Biochemist: The target is a 4'-phosphopantetheinyl transferase domain-containing protein from Bacteroidota: MYNLIETIVAISKIQPELLKHQESEIFTDLELKQNESKNKIKSLGARYLIKRSILDFLEQDNYHEIEILNDKQGKPEIFIKGKSKESMEIRAIKNTQISISHSKNYVATLVTIE

The starting design is an 88-residue minibinder: MVERDGNIVTVIVRDDDDPDRTVLAKIDLDKVEPNGQYVRSLDDVDIFINAVQVSDKLIVKGYAVDDDGVIYQFTLEIEGKTITEIRR

Folding the sequences together gives this model.
């Protein structure tokens, strides 16, 4: 059995949400470094949405407990630590998987929690 | 309505004014990389997907967005030969 969290948001709505925060509040230095391209809003926006999805599910609020980094093949991987990891362990959550997509005007994320 | 022909999965919406059929999306399972990142646009409509692998199940979420911003979506659970459409 698994939980499925599906999110789609217009880029025009993601951008003001990101601007409410300092980038270092949401993202680690390494996440920022990996996502410096001209598609920064789509890339960091997707990671913001994933972090919100997982934090809301775990009833946690520390963005730095979730880190999303690209592996050598460019595939996003998720790492969870701290109280968020403890919450997963208490609920016997073994695994989470993520997928990111975007179009010209939209970002979509998919999160599974099992 | 979902149909499978080999590695191609077709998601179909039937049109009352056209008794043939309207295809919403075609997915080539050989080209879906689980847990990946996708950017795709088909046939003048923004069509894009996400896919994750959960145990023996491939979960595929797809979206199509028209010029008016109307979002059409589908979610598939694929396990071997079995395809289940979940959540409208």
């Amino acid at each position: 059995m698994y939980n499925l969290i599906e999110t789609i948001v217009a880029i025009s709505k993601i951008q003001p949400e990101l601007l409410k925060h300092q980038e270092s509040e949401i993202f680690t230095d390494l996440e920022l470094k990996q996502n410096e391209s001209k598609n920064k809003i789509k890339s960091l926006g997707a990671r913001y949405l994933i972090k919100r999805s997982i934090l809301d599910f775990l009833e946690q609020d520390n963005y730095h407990e979730i880190e999303i980094l690209n592996d050598k093949q460019g595939k996003p991987e998720i790492f969870i630590k701290g109280k968020s990891k403890e919450s997963m362990e208490i609920r016997a959550i073994k695994n989470t998987q993520i997928s990111i997509s975007h179009s010209k005007n939209y970002v979509a994320t998919l999160v599974t929690i099992e | 309505m979902v149909e499978r022909d080999g590695n191609i999965v077709t998601v179909i919406v039937r049109d009352d004014d056209d008794p043939d059929r309207t295809v919403l999306a075609k997915i080539d399972l050989d080209k879906v990389e689980p847990n990946g990142q996708y950017v795709r646009s088909l046939d003048d409509v923004d069509i894009f997907i996400n896919a994750v692998q959960v145990s023996d199940k491939l979960i595929v979420k797809g979206y199509a967005v028209d010029d008016d911003g109307v979002i059409y979506q589908f979610t598939l659970e694929i396990e071997g030969k079995t395809i289940t459409e979940i959540r409208r």

Where do they meet?

Structural biologist: The structures are predictions, and every effect on binding is a computed judgment from how the modelled interface scores. Binder strands lie against a target surface made mostly of strands, including Tyr2, Leu4, Glu6, Ile8, the stretch from Gln97 to Ser103, and Tyr106, Ala108, Leu110 and Thr112. Each round mutates the parent sequence, meaning the best binder so far.

Biochemist: What happens with Asn35Ser?

Structural biologist: This loop asparagine only grazes the target around Lys75 and Gln97 to Ser99. The mutant is inferior by the score. Serine contacts target Lys75 and hydrogen-bonds through its backbone to target Ser99, gains that leave the decline unexplained.

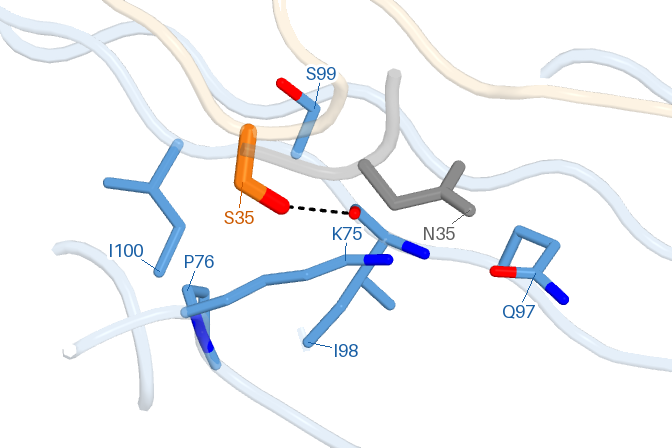
Asn35Ser, with the old side chain gray, the new one orange, and target Lys75, Pro76 and Gln97 to Ile100 blue. Only one of the repeated predictions is pictured each time, with dashes for its possible hydrogen bonds; a bond that most other predictions lack is treated as absent in the text.

Biochemist: And Lys61Ser?

Structural biologist: Lys61 forms a salt bridge with target Glu6 and lies against target Leu110. The modelled interface improves, so this becomes the parent sequence. Serine touches both partners and hydrogen-bonds to Glu6, while binder Tyr63 gains contact with that glutamate and binder Val54 with target Glu114. A shorter side chain may let the sheets settle closer.

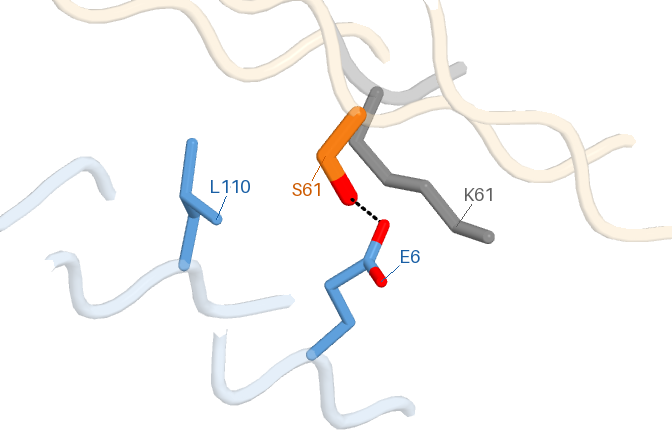
Lys61Ser beside target Glu6 and Leu110.

Biochemist: What about Phe74Asp?

Structural biologist: Phe74 hardly reaches target Glu6. With aspartate, the modelled interface deteriorates sharply. The new residue has no stable target contact, and binder Ser61 loses its packing against target Glu6 and Leu110. Strand side chains alternate sides, so Phe74 probably faces the binder's core, where a charge would be disruptive.

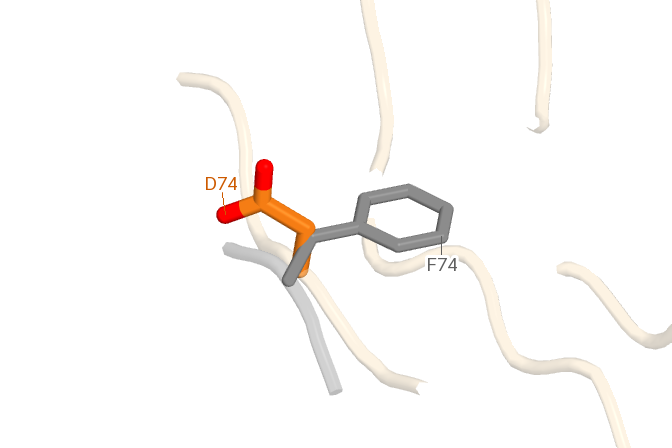
Phe74Asp, with no target residue near enough to draw.

Biochemist: How does Val54Tyr fare?

Structural biologist: Val54 rests against target Tyr2, Thr112 and Glu114. By the score, tyrosine is inferior. It hydrogen-bonds to the backbone of target Met1 but leaves Thr112, and binder Phe48 loses contact with target Ser101. The bulky ring may shift the binder's seating.

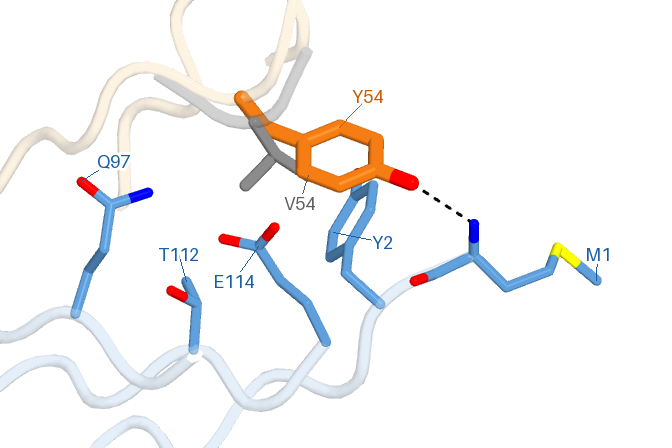
Val54Tyr among target Met1, Tyr2, Gln97, Thr112 and Glu114.

Biochemist: What does Gln73Lys do?

Structural biologist: Gln73 hydrogen-bonds to target Glu6. The score is essentially unchanged, and the parent sequence stays. Lysine makes a salt bridge with Glu6, but binder Tyr63 loses its contacts with that residue, so gain and loss may cancel.

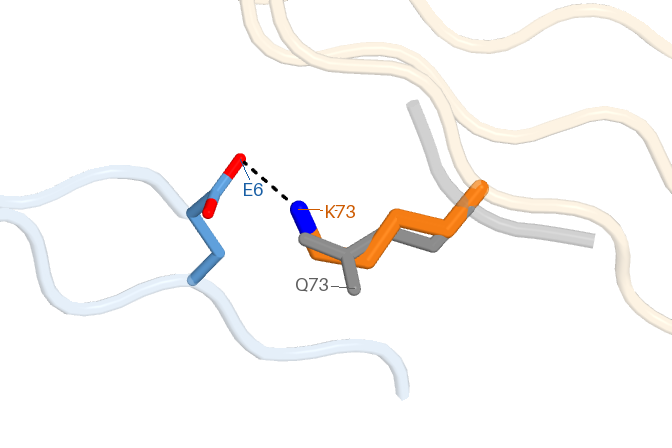
Gln73Lys beside target Glu6.

Biochemist: And Thr75Asn, on the same strand?

Structural biologist: Thr75 sits against target Glu6 and hydrogen-bonds to it. Here the modelled interface deteriorates. Asparagine touches target Leu4 instead, and binder Ser61 also lets go of Glu6. Other binder residues gain contacts with the glutamate, but apparently do not make up for that pair.

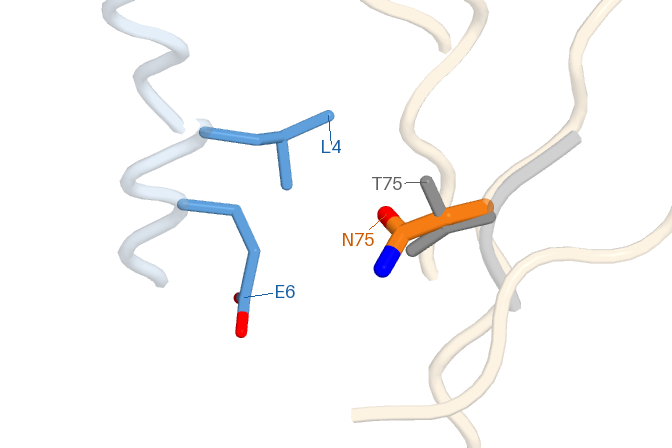
Thr75Asn with target Leu4 and Glu6.

Biochemist: What comes of Glu77His?

Structural biologist: Glu77 contacts target Tyr2 and forms a hydrogen bond with it. Histidine is inferior by the score. It keeps both interactions, so the contacts offer no explanation, though losing the negative charge might matter.

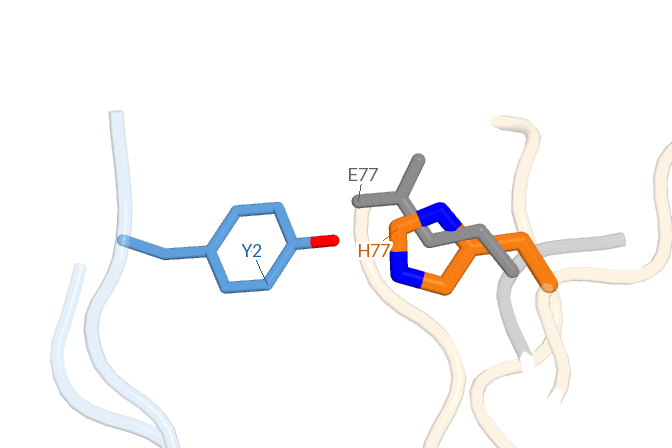
Glu77His beside target Tyr2.

Biochemist: How about Tyr63Met?

Structural biologist: Tyr63 spans target Glu6, Thr7, Ile8 and Ala108, hydrogen-bonding to the backbone of the first two. The modelled interface deteriorates with this mutation. Methionine retains only Ile8, suggesting that a slender, flexible chain cannot cover the patch as a ring does.

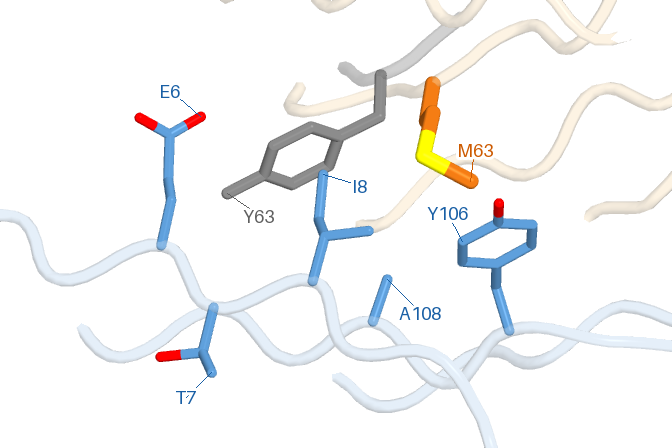
Tyr63Met with target Glu6, Thr7, Ile8, Tyr106 and Ala108.

Biochemist: What happens with Asn50Ile?

Structural biologist: Asn50 hydrogen-bonds to target Ser99 and Ser101, and to the target backbone at Ile100, Ser101 and Ala108. The mutant is far inferior by the score. Isoleucine fits against much the same stretch but makes none of those bonds. It probably covers polar groups while depriving them of the amide that both donated and accepted hydrogen bonds.

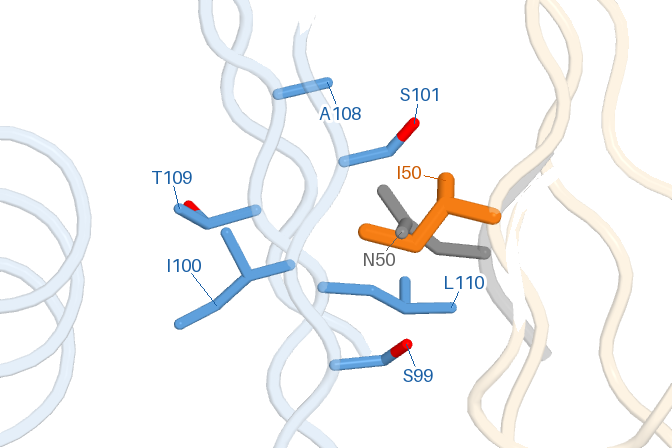
Asn50Ile amid target Ser99 to Ser101 and Ala108 to Leu110.

Biochemist: And Thr75His?

Structural biologist: The parent sequence still has threonine bonded to target Glu6. With histidine, the modelled interface deteriorates severely. The Glu6 hydrogen bond survives, but binder Ile59 loses target Leu4, and binder Phe48 loses target His102. Taken with asparagine, this suggests that threonine's compact, branched shape, well suited to strands, matters beyond its hydrogen bond.

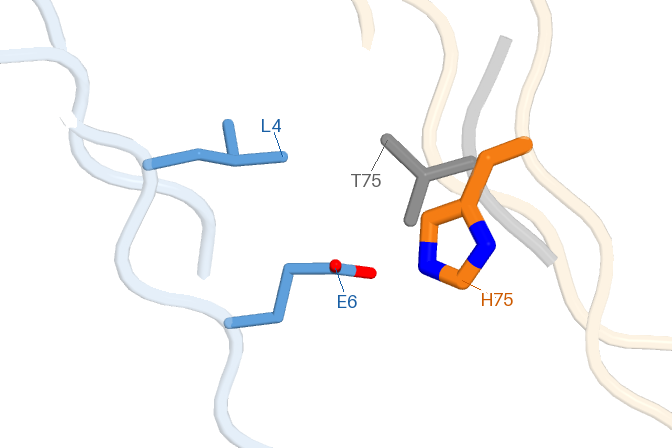
Thr75His with target Leu4 and Glu6.

Biochemist: What does Gln73Tyr do?

Structural biologist: It replaces the glutamine bonded to target Glu6, and the score stays about level. Tyrosine finds no lasting target contact. Since lysine is also neutral here, that hydrogen bond seems dispensable, though glutamine stays in the parent sequence.

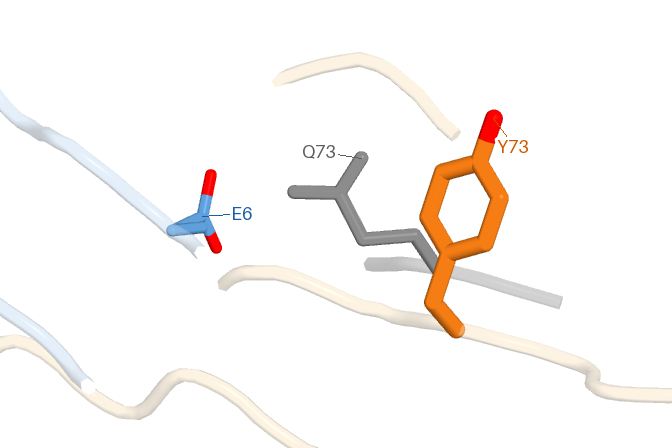
Gln73Tyr near target Glu6.

Biochemist: How does Tyr63Phe fare?

Structural biologist: Tyrosine covers target Glu6, Thr7, Ile8 and Ala108, with hydrogen bonds to the target backbone. Phenylalanine is superior by the score and joins Ser61 in the parent sequence. It covers the same residues without those bonds, and binder Arg88 gains a salt bridge to target Glu6. The ring seems to be the useful part, while the hydroxyl may not repay the cost of shedding its water.

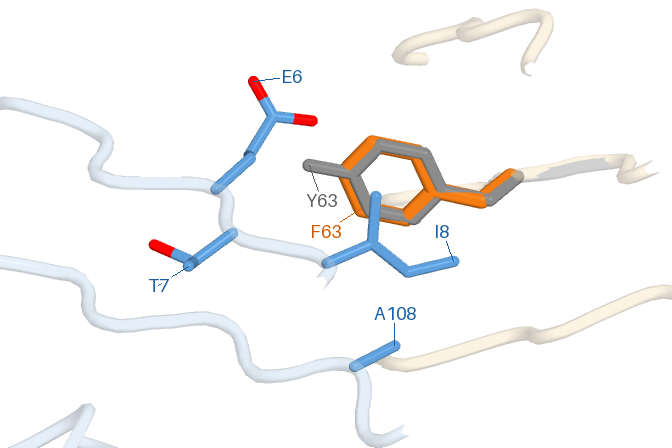
Tyr63Phe against target Glu6, Thr7, Ile8 and Ala108.

Biochemist: What about Phe63Val?

Structural biologist: Phe63 lies across that same patch. Valine is far inferior by the score. Like methionine, it reaches only target Ile8, and binder Tyr38 also loses target His102 and Ser103. Hydrophobicity alone appears insufficient without an aromatic ring's breadth.

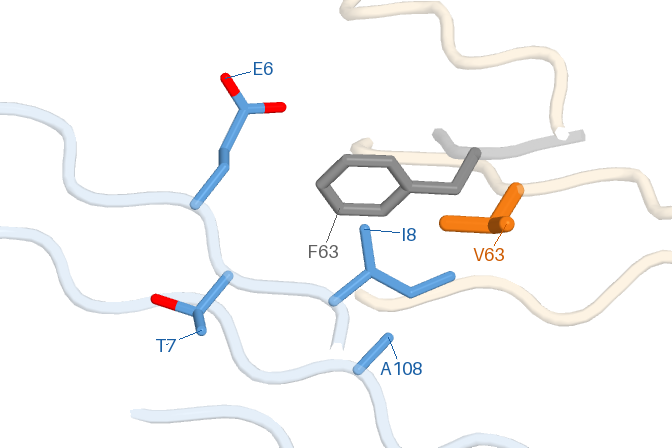
Phe63Val with target Glu6, Thr7, Ile8 and Ala108.

Biochemist: And Ile86Met?

Structural biologist: Ile86, in a loop, just brushes target Tyr2 and Leu4. The modelled interface holds steady, and the mutation is not kept. Methionine settles against Leu4, but binder Arg88 loses its hydrogen bond to that residue's backbone, perhaps an even trade.

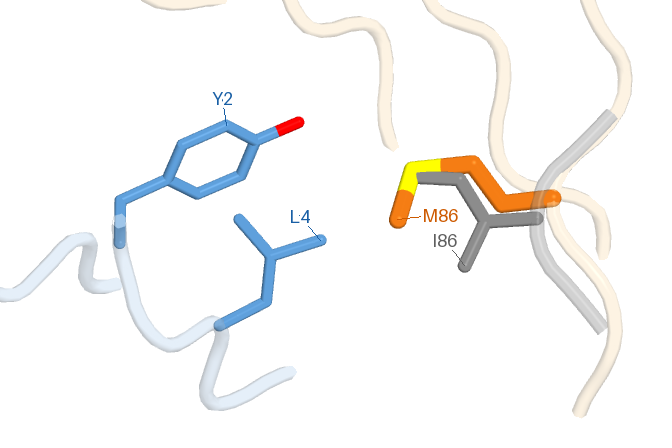
Ile86Met near target Tyr2 and Leu4.

Biochemist: What comes of Asp46Glu?

Structural biologist: Asp46 has no consistent target partner. This round is about even by the score, so aspartate stays. The longer glutamate hydrogen-bonds to target Ser103, but a bond at the rim may add little where water competes.

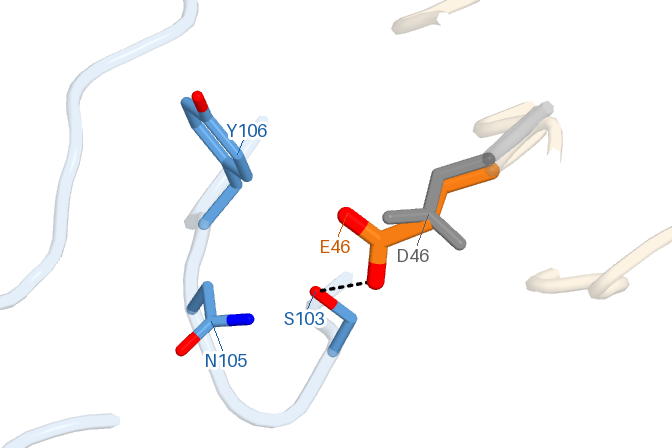
Asp46Glu with target Ser103, Asn105 and Tyr106.

Biochemist: How about Gln53Asn?

Structural biologist: Gln53 uses its backbone to hydrogen-bond to target Gln97. The score hardly moves, leaving the parent sequence as it is. Asparagine keeps the bond, presumably because shortening the side chain leaves the backbone in place.

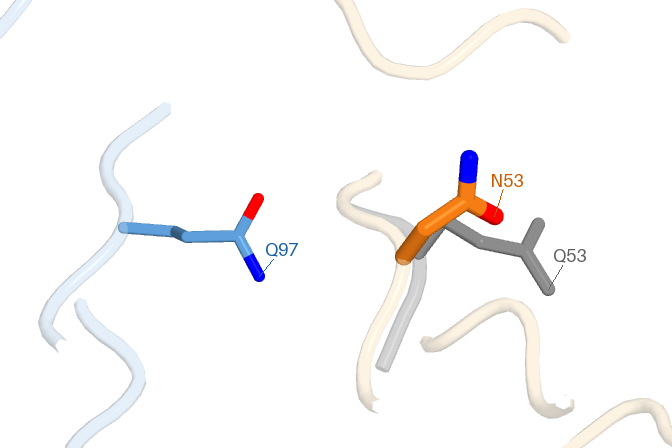
Gln53Asn beside target Gln97.

Biochemist: What happens with Gly69Tyr?

Structural biologist: Gly69 makes only glancing contact with target Tyr106. On mutation, the modelled interface deteriorates. The added ring engages Tyr106 no more firmly, while binder Phe48 loses target Ile8 and binder Tyr38 loses target His102 and Ser103. Glycine may permit a backbone shape that tyrosine strains.

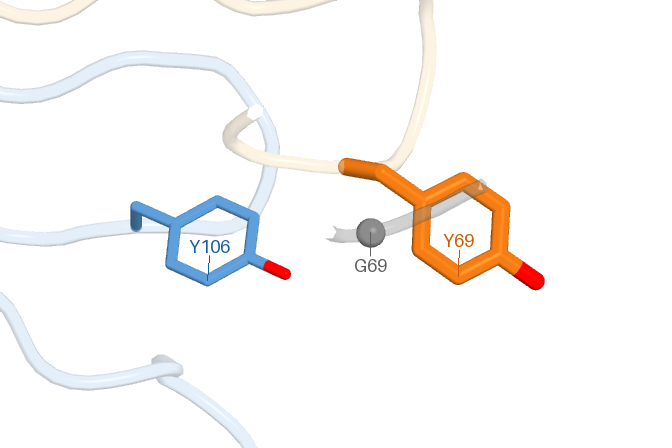
Gly69Tyr near target Tyr106.

Biochemist: And Glu77Gln?

Structural biologist: Glutamate still lies against target Tyr2, hydrogen-bonded to it. Glutamine proves inferior by the score. Like histidine, it preserves both interactions but removes the negative charge. A carboxylate may be the better acceptor for a tyrosine hydroxyl, although binder Tyr38 also loses contacts in this round.

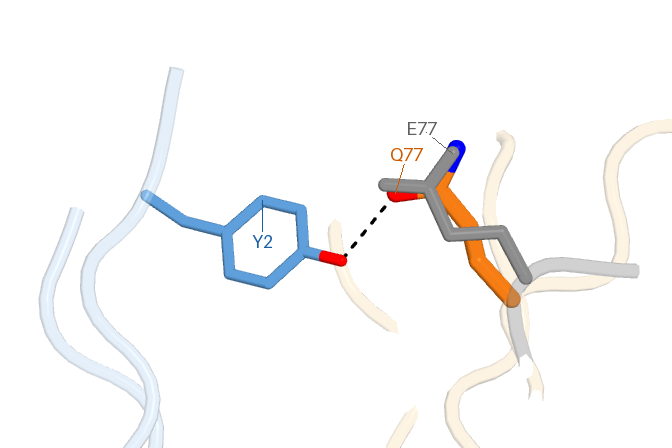
Glu77Gln beside target Tyr2.

Biochemist: What does Val54Leu do?

Structural biologist: Valine touches target Tyr2, Thr112 and Glu114. Leucine is comparable by the score and is not carried forward. It keeps Tyr2 and Glu114 but loses Thr112. Tyrosine loses Thr112 too, so its poorer result more likely reflects bulk than that missing contact.

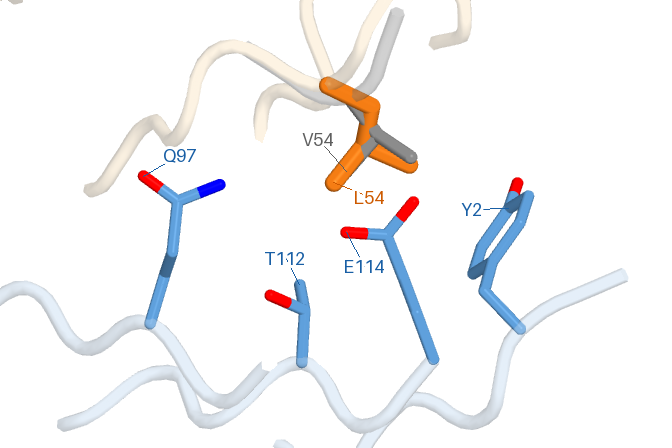
Val54Leu among target Tyr2, Gln97, Thr112 and Glu114.

Biochemist: Which design is best overall?

Structural biologist: The one carrying Lys61Ser and Tyr63Phe, which is superior to the start by the score and has a confidently predicted interface: MVERDGNIVTVIVRDDDDPDRTVLAKIDLDKVEPNGQYVRSLDDVDIFINAVQVSDKLIVSGFAVDDDGVIYQFTLEIEGKTITEIRR

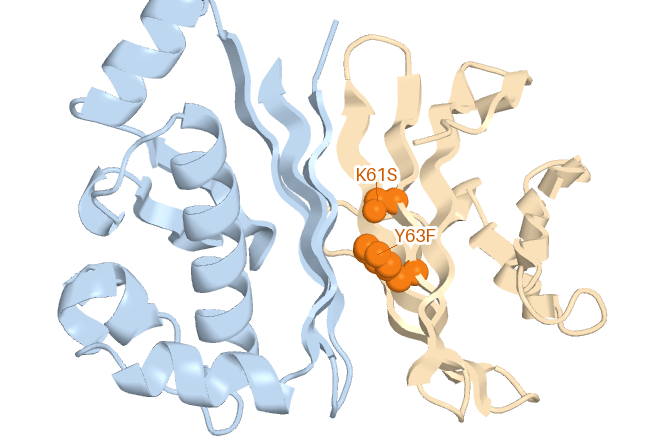
The final complex, with the target pale blue, the binder pale orange, and the Lys61Ser and Tyr63Phe side chains as orange spheres.

Biochemist: So what does this target want from a binder?

Structural biologist: The predictions favor asparagine at binder position 50, bonding to the target around Ser99 and Ser101, and phenylalanine at 63, covering target Glu6 to Ile8 and Ala108. Around target Glu6 they prefer small hydroxyl side chains, serine at binder position 61 and threonine at 75. Near target Tyr2 they favor glutamate at binder position 77 and a modest aliphatic residue at 54. Binder Phe48 and Val52 also provide broad modelled contact, though neither is varied here.

Binder positions 46, 53, 73 and 86 tolerate the mutations tried, without predicted gain. The changes most to avoid are a hydrophobic replacement for Asn50, a small side chain at 63, histidine at 75 and aspartate in place of the probably inward-facing Phe74. Tyrosine at 54 or 69 is also disfavored, as is giving up the charge at 77.